Designing an antibody Fv against a DUF2489 protein

The target is a DUF2489 domain-containing protein from Burkholderiales, possibly a single domain of it: MKKHTTHWEYVRSVRQQVVSTAQAMLDGRLSFLIGSRQLAGLRHETDITDDDADFLIFVAIDSETDAFPLGSVREHWDQRALAKLEPKIKEAEFWASTVGADACRSLIARFAE

The starting Fv, numbered sequentially along each chain, is: VH: QVQLQQSRAELARPGASVKMSCKASGYTFTSRVIQWVKQRPGQALEWIGYIDPDDGKTKNNQKFKDKATLTADKSSSTAYMQLSSLTSDDSAVYYCARGRYFLKYWGQGTTLTVSS VL: DIVLTQSPAILSVTPGDSVSLSCRASQSVNNFLHWYQQRSHESPRLLITYATARESGIPSRFSGNGSGTDFTLNINSVETEDFGMYFCQQGNGNSTTFGGGTKLEIK

In silico complex, binder last:
């Protein structure tokens, strides 16, 4: 992690993390469920209002999907239980990509400068 | 598998109170808010409010602030709505539904009839 | 407070017709606009979230578009099971508003 000399250097670094996360989601390199959870968590560190329309999309996606085991947490689940959830997780991924893609593009455009 | 089972139809007199229930199953009850919605026959849906079962916090439509009281019981996975000081205008179907931003899962509705 | 105005109030059609139902918000709701179907004596059924995202199990003849204040639900080639009420809804996590509804009825 780079050391930051000012608050604004930190904010800029978080905004670039938002951009790289959103781009990875659009490119299919990062799950929209995982990515939405990450973006929702970063929103307070970007010097932006709490009711920002783009971030609220990812807050909503995370709220609807936060019970699903994602990433390394899946290794700790009963594999038969996980297999029964997998079709629902795939449905949620598709839904999240449909709902969140435009917000990803908007955040990239807003924070790339 | 997500289900919201609402209590049976109610018949009440003006001035009384009723308490109806919404039992949730198929998910972790405290992980999602429960919304309450009113619908008079042939009319639009009207938002009453929501409760977050995790901490018991509520948000009510101002119109229903003194009419509806929302509670939840974690141990039984059940949300409740109490309607007080009933009038004929309270005769309606009342729905519970799960969701904070949009409402994917709905209960079957509880019909309340208030008549003298 | 945000007011959602749906038009027309009643839409009379013959099965096979294609229709558009309008929902207008009194102020921008961005894309936080959702559509429901309600058949007689049933609970509402979620059709579309965030203006355009069709829910799983909803036939492809249903589609939504719009953003900001003007939203449309399209039904291509109406089928007999499509008759009933249609509602739009906005929700920002703090409050929820429903439109007045459009009744889709057989001509």
């Amino acid at each position: 992690m780079k050391k930051h000399t000012t608050h604004w250097e930190y904010v800029r670094s978080v905004r670039q993390q938002v951009v790289s996360t959103a781009q990875a989601m659009l490119d299919g390199r990062l799950s929209f469920l995982i990515g939405s959870r990450q973006l929702a968590g970063l929103r307070h560190e970007t010097d932006i209002t709490d009711d920002d329309a783009d971030f609220l999309i990812f807050v909503a996606i995370d709220s609807e999907t936060d019970a699903f085991p994602l990433g390394s947490v899946r290794e700790h689940w009963d594999q038969r239980a996980l297999a029964k959830l997998e079709p629902k997780i795939k449905e949620a991924e598709f839904w999240a990509s449909t709902v969140g893609a435009d917000a990803c593009r908007s955040l990239i455009a807003r924070f790339a400068e | 598998q997500v289900q919201l089972q609402q209590s049976r139809a109610e018949l009440a007199r003006p001035g009384a109170s009723v308490k109806m229930s919404c039992k949730a199953s198929g998910y972790t009850f405290t992980s999602r808010v429960i919304q309450w919605v009113k619908q008079r026959p042939g009319q639009a849906l009207e938002w009453i409010g929501y409760i977050d079962p995790d901490d018991g916090k509520t948000k009510n439509n101002q119109k229903f602030k003194d009419k509806a009281t929302l509670t939840a019981d974690k141990s039984s996975s059940t949300a409740y709505m109490q309607l007080s000081s009933l009038t004929s205008d309270d005769s309606a179907v009342y729905y519970c539904a799960r969701g904070r931003y949009f409402l994917k899962y709905w209960g079957q509705g509880t019909t309340l009839t208030v008549s003298s | 407070d945000i007011v959602l105005t749906q038009s027309p109030a009643i839409l009379s059609v013959t099965p096979g017709d294609s229709v558009s139902l309008s929902c207008r918000a009194s102020q921008s709701v961005n894309n936080f606009l959702h559509w429901y179907q309600q058949r007689s004596h049933e609970s509402p059924r979620l059709l579309i979230t965030y203006a355009t995202a069709r829910e799983s199990g909803i036939p492809s003849r249903f589609s939504g578009n719009g953003s900001g204040t003007d939203f449309t639900l399209n039904i291509n080639s109406v089928e007999t099971e499509d008759f009933g009420m249609y509602f739009c809804q906005q929700g920002n996590g703090n409050s929820t508003t429903f439109g007045g509804g459009t009744k889709l009825e057989i001509k």

All structures and binding outcomes here are computed predictions, with no affinity measurements behind them.

The first candidate makes two substitutions in CDR-H3, heavy-chain Y101->G and F102->M. The tyrosine rests on the target's A60, and the phenylalanine on its E64 and W95. What the pair does to predicted binding is weaken it, so the starting design remains the parent sequence. No reliable pose emerges. Losing two neighboring rings probably leaves too little surface against the target's helices.

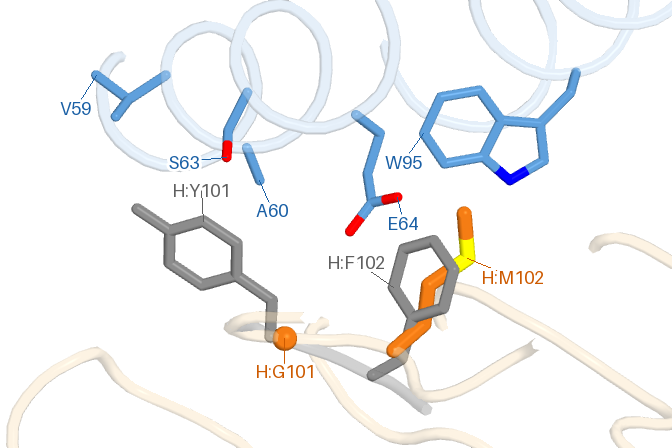
Heavy-chain Y101->G and F102->M near target A60, E64 and W95, with old side chains gray, new ones orange and target residues blue. Only one of the repeated predictions is pictured each time, with dashes for its possible hydrogen bonds; a bond that most other predictions lack is treated as absent in the text.

Next come heavy-chain G99->R and Y101->W. The glycine only grazes target E64, while the tyrosine covers A60. Should these be adopted, the target is predicted to be held more weakly, so neither is kept. The complex cannot be modelled with confidence. Arginine might seem a natural partner for glutamate, but replacing glycine can crowd or reshape a loop, and either substitution could be responsible.

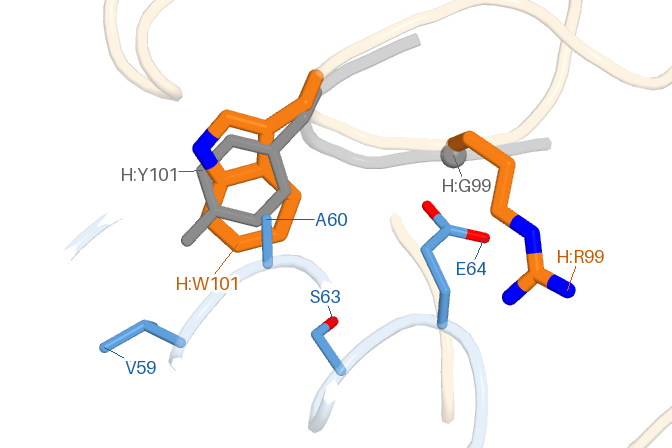
Heavy-chain G99->R and Y101->W beside target V59, A60, S63 and E64.

Heavy-chain G99->N is paired with light-chain S56->F in CDR-L2. The old residues brush target E64 and E91, respectively. For this variant, binding is expected to decrease, and the parent sequence stands. Its placement is uncertain. Two different replacements of G99 now accompany losses, suggesting that the loop needs glycine's small size or flexibility, although neither is tested alone.

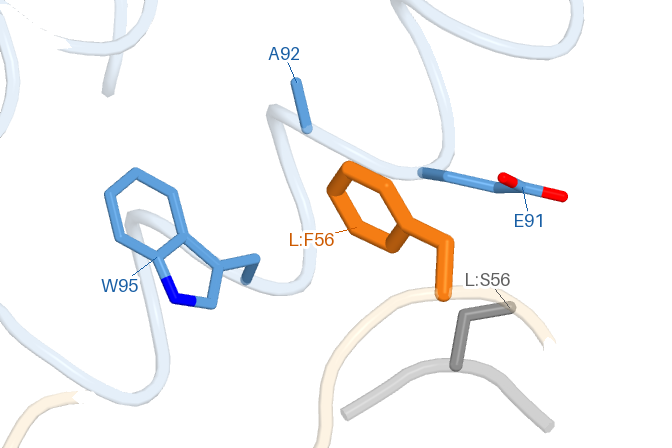
Light-chain S56->F near target E91, A92 and W95.

In CDR-H1, heavy-chain Y27->R and T30->A replace residues with no steady contact with the target. Their predicted effect on binding is to strengthen it, and both enter the parent sequence. R27 now lies against target W77 and A30 against E64. Between them, heavy-chain F29 gains contact with target A67, F68 and L85, while heavy-chain R32 loses its hydrogen bond to the E64 backbone and its salt bridge with D66. The loop seems to resettle, with new nonpolar contact outweighing the lost polar bonds.

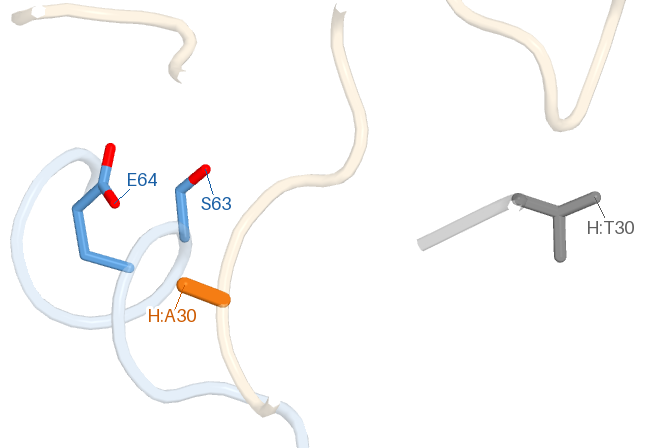
Heavy-chain T30->A beside target S63 and E64.

Light-chain Y50->M changes a CDR-L2 residue that touches target I57, W95 and V99. With methionine there, the target should be held more tightly according to the prediction, and M50 is carried forward. It retains only the V99 contact, while heavy-chain A30 leaves target E64 and light-chain A53 eases off T98. However, heavy-chain R100 gains a backbone hydrogen bond to target E64, and heavy-chain Y101 reaches S63. A flexible nonpolar side chain may let CDR-H3 seat better than the rigid ring does.

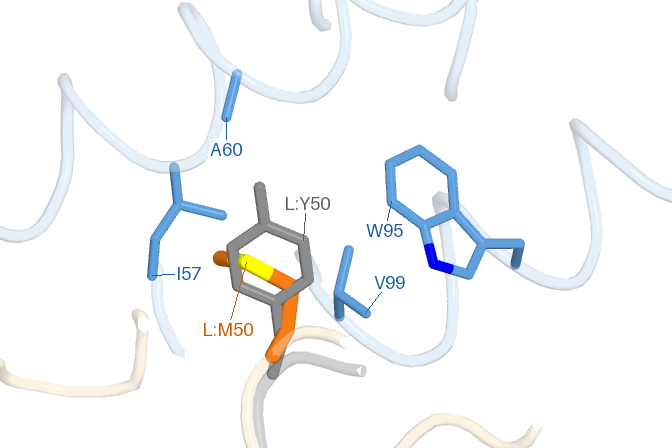
Light-chain Y50->M among target I57, A60, W95 and V99.

The next candidate carries heavy-chain S31->T and Y101->R. The serine skims target S63 and E64, and the tyrosine lies on A60 and S63. Binding is expected to fall sharply relative to the parent sequence, which is retained. There is no dependable pose to inspect. A charged arginine is plausibly a poor cover for the nonpolar A60, though the branched threonine may also contribute.

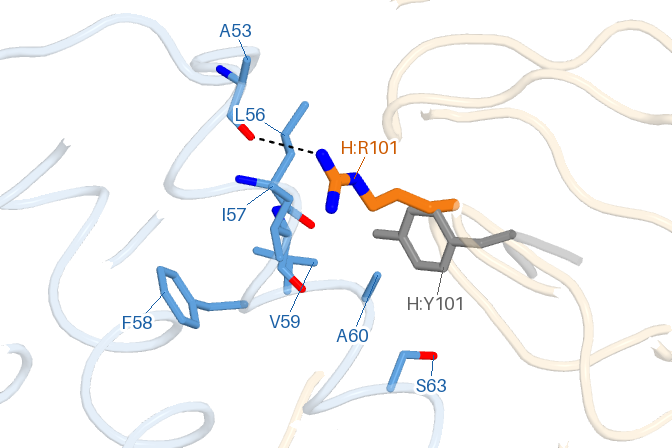
Heavy-chain Y101->R near target L56, I57, V59, A60 and S63.

Heavy-chain F102->V is made alone, replacing the ring that meets target E64 and W95. What it does to modelled binding is weaken it greatly, and it is dropped. No convincing complex forms in the prediction. Valine is still hydrophobic, but it is short and branches next to the backbone, so it may lack the reach needed here or distort the loop.

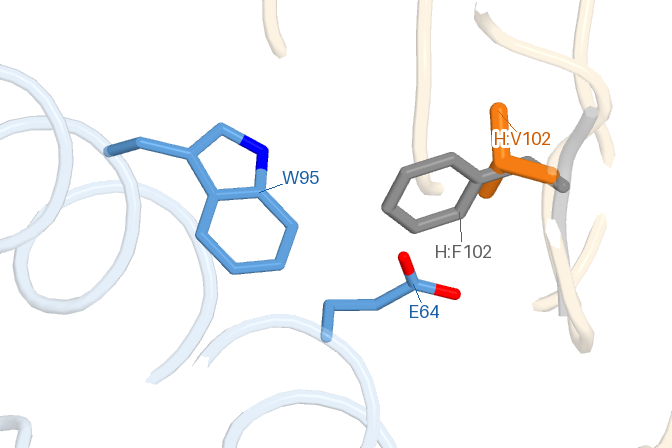
Heavy-chain F102->V beside target E64 and W95.

Heavy-chain F102->L changes the same residue, together with light-chain N31->Q in CDR-L1, where asparagine just reaches target I57. Should both be adopted, the predicted hold on the target is tighter, and they join the parent sequence. L102 gives up W95 but stays against E64 and hydrogen-bonds to it through its backbone. Q31 still only grazes I57. Heavy-chain A30 gains backbone-to-backbone hydrogen bonds with target D66 and A67, and heavy-chain T28 takes over the W77 contact from R27. Leucine, longer than valine and branched farther out, may fit where valine cannot, but the credit belongs to the pair.

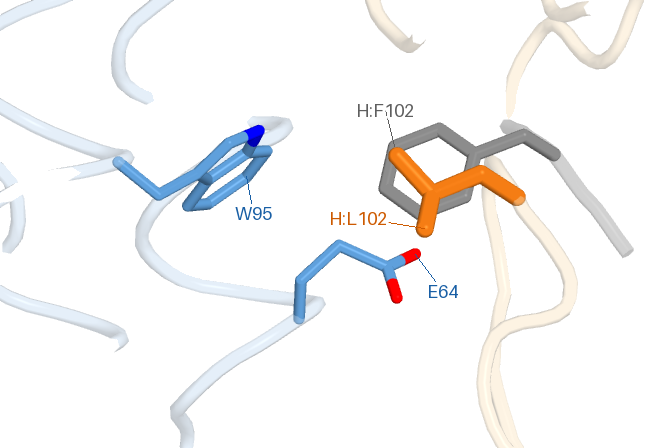
Heavy-chain F102->L beside target E64 and W95.

Heavy-chain R32->V comes with light-chain S56->P. In the current parent sequence, R32 again forms a salt bridge with target D66, and S56 lightly touches E91. Binding is expected to drop steeply, so both are discarded. P56 settles against E91, but V32 only skims S63 and D66. Heavy-chain A30 loses its backbone bonds to D66 and A67, and T28 leaves W77. The likely cost is a loosening of CDR-H1 as a whole, beyond the salt bridge itself.

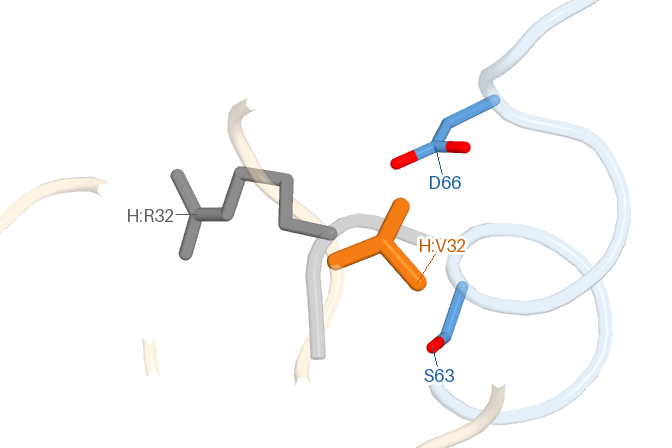
Heavy-chain R32->V near target S63 and D66.

Heavy-chain R32->G is combined with light-chain T49->V. The arginine pairs with target D66, and the threonine, a framework residue, hydrogen-bonds to target W95. The computed effect is to weaken binding severely, and the parent sequence is unchanged. The pose is unresolved. Valine has threonine's shape without its hydroxyl, and glycine has no side chain, so polar anchors are probably lost on both chains.

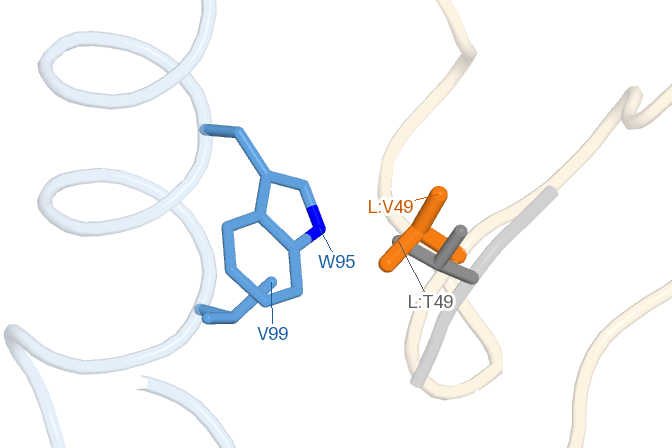
Light-chain T49->V near target W95 and V99.

Heavy-chain K104->L and light-chain A53->L each introduce a leucine. The CDR-H3 lysine forms a salt bridge with target E91, while the CDR-L2 alanine lies in slight contact with T98 and V99. With these in place, the target is predicted to be held far more weakly, and neither is retained. No trustworthy pose results. The first substitution removes a charge partner, and the second may crowd the target's helix.

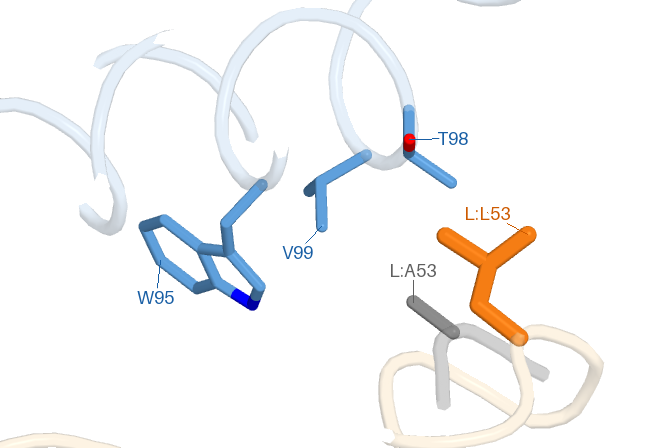
Light-chain A53->L beside target W95, T98 and V99.

Heavy-chain T28->S is tried with heavy-chain Y101->W. T28 touches target W77 and L85, while Y101 covers A60 and S63 and makes a backbone hydrogen bond to E64. Binding is expected to increase, and this becomes the parent sequence. S28 now meets target K88. W101 keeps the E64 bond and spans L56 and A60, and light-chain N30 gains contact with target A53. The larger ring plausibly suits this nonpolar helical face. Its earlier loss alongside G99->R may therefore reflect that partner or the different parent sequence.

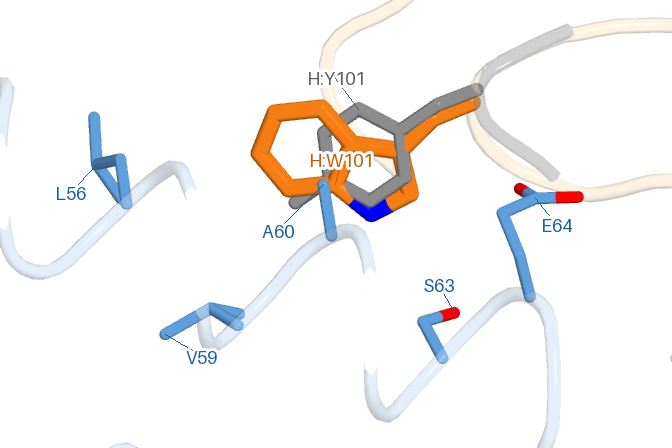
Heavy-chain Y101->W against target L56, V59, A60, S63 and E64.

Heavy-chain R32->N is joined by light-chain G93->E in CDR-L3. R32 now rests against target A67, and G93 has no stable contact. What the pair does to predicted binding is reduce it, so it is set aside. N32 only brushes target D66, and E93 only brushes V59. Asparagine may be too short to replace arginine against the target's loop.

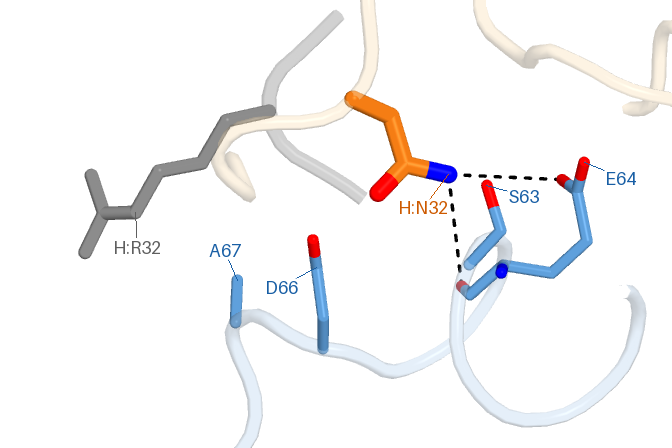
Heavy-chain R32->N near target S63, E64, D66 and A67.

Light-chain G93->E is next combined with light-chain V29->I, and neither old residue touches the target steadily. Should they be adopted, the target is predicted to be held about equally tightly, and the parent sequence stays. I29 remains out of contact, while E93 leans on target V59 without evident benefit. Since E93 is tolerated here, R32->N is the likelier cause of the preceding loss.

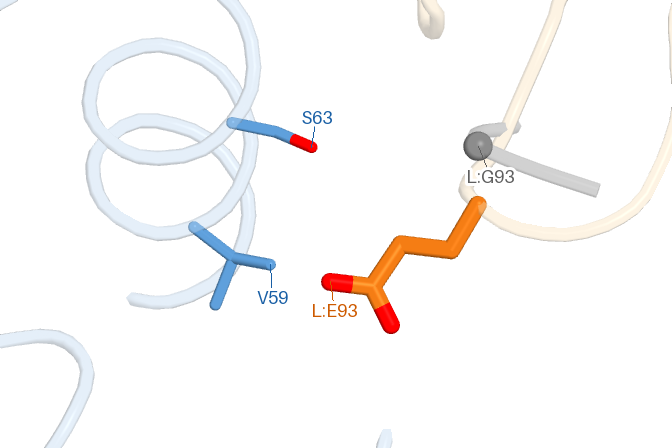
Light-chain G93->E beside target V59 and S63.

Heavy-chain R32->N is paired with the reversion light-chain M50->Y. The arginine contacts target A67 and the methionine V99. Binding is expected to decrease greatly, and the candidate is dropped. Y50 touches target A60, W95 and V99, heavy-chain W101 adds V59 and S63, and light-chain Q31 hydrogen-bonds to the V99 backbone. Yet N32 has no steady contact, and heavy-chain A30 loses its backbone bonds to D66 and A67 and its contact with F68. The added contacts apparently cannot make up for releasing the target's loop.

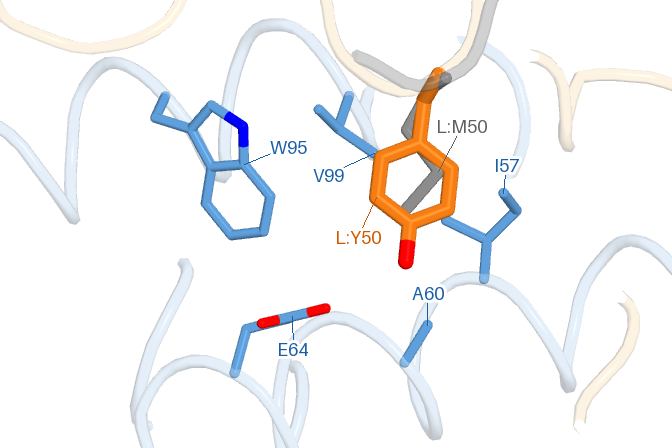
Light-chain M50->Y among target I57, A60, E64, W95 and V99.

Heavy-chain R27->Y and W101->H are made together. R27 grazes target A81 and L85, while W101 covers L56 and A60 and bonds to E64 through its backbone. Their modelled effect is to weaken binding substantially, so the parent sequence is kept. The binder cannot be placed reliably. Histidine is smaller and more polar than tryptophan and probably covers this patch poorly, though undoing an earlier CDR-H1 change may also matter.

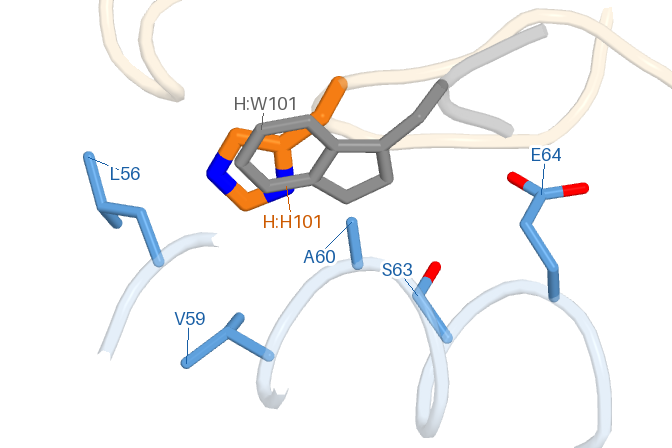
Heavy-chain W101->H near target L56, V59, A60, S63 and E64.

Heavy-chain R32->L accompanies light-chain F32->W. The arginine lies against target A67, and the CDR-L1 phenylalanine against L56 and I57. With both adopted, the predicted hold is much weaker, and neither is carried forward. The pose is again uncertain. Tryptophan may be too bulky where W101 already shares L56, but every candidate lacking R32 fares worse, so that loss could be enough.

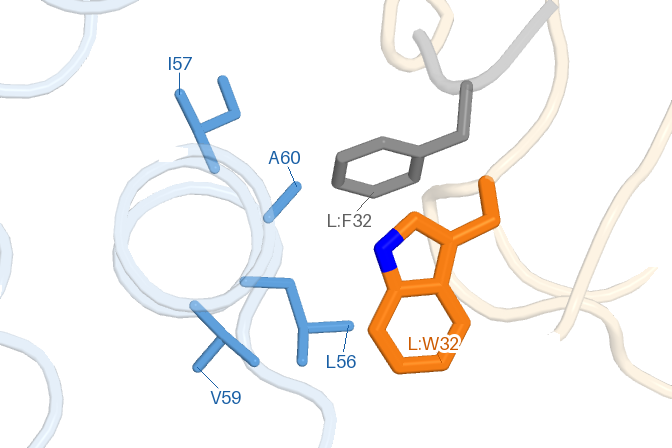
Light-chain F32->W near target L56, I57, V59 and A60.

The best design carries heavy-chain Y27->R, T28->S, T30->A, Y101->W and F102->L, with light-chain N31->Q and Y50->M. It has a confidently modelled interface and is predicted to bind far better than the start.

Its sequence is: VH: QVQLQQSRAELARPGASVKMSCKASGRSFASRVIQWVKQRPGQALEWIGYIDPDDGKTKNNQKFKDKATLTADKSSSTAYMQLSSLTSDDSAVYYCARGRWLLKYWGQGTTLTVSS VL: DIVLTQSPAILSVTPGDSVSLSCRASQSVNQFLHWYQQRSHESPRLLITMATARESGIPSRFSGNGSGTDFTLNINSVETEDFGMYFCQQGNGNSTTFGGGTKLEIK

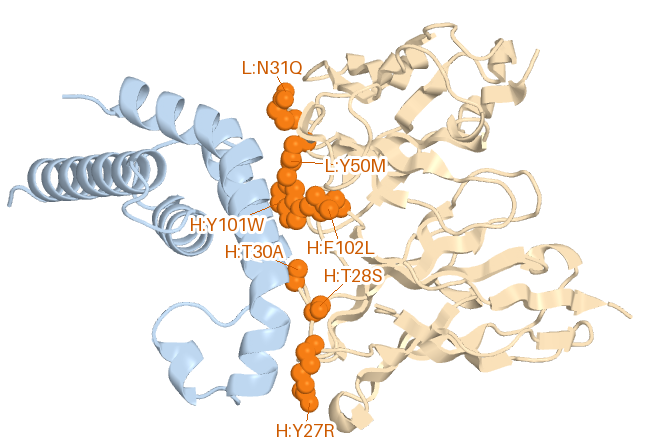
The whole final complex, with the target pale blue, the binder pale orange and side chains that differ from the start as orange spheres.

The predictions favor nonpolar cover for the target's helical patch at L56, I57 and A60, supplied by a large aromatic at heavy-chain 101 and phenylalanine at light-chain 32. Target E64 is met by the backbone of heavy-chain R100 and W101, with leucine at heavy-chain 102 alongside. The target's D66 to F68 loop is held by heavy-chain A30, largely through backbone hydrogen bonds, with R32 beside it. Target V99 favors methionine over tyrosine at light-chain 50, and W95 has a hydrogen-bond partner in light-chain T49.

The predictions argue against valine at heavy-chain 102. Less directly, because those substitutions come in pairs, they argue against glycine, arginine or histidine at heavy-chain 101, and against replacing heavy-chain R32, G99 or K104. They give no support to added contacts that come at the expense of the backbone bonds to the target's loop.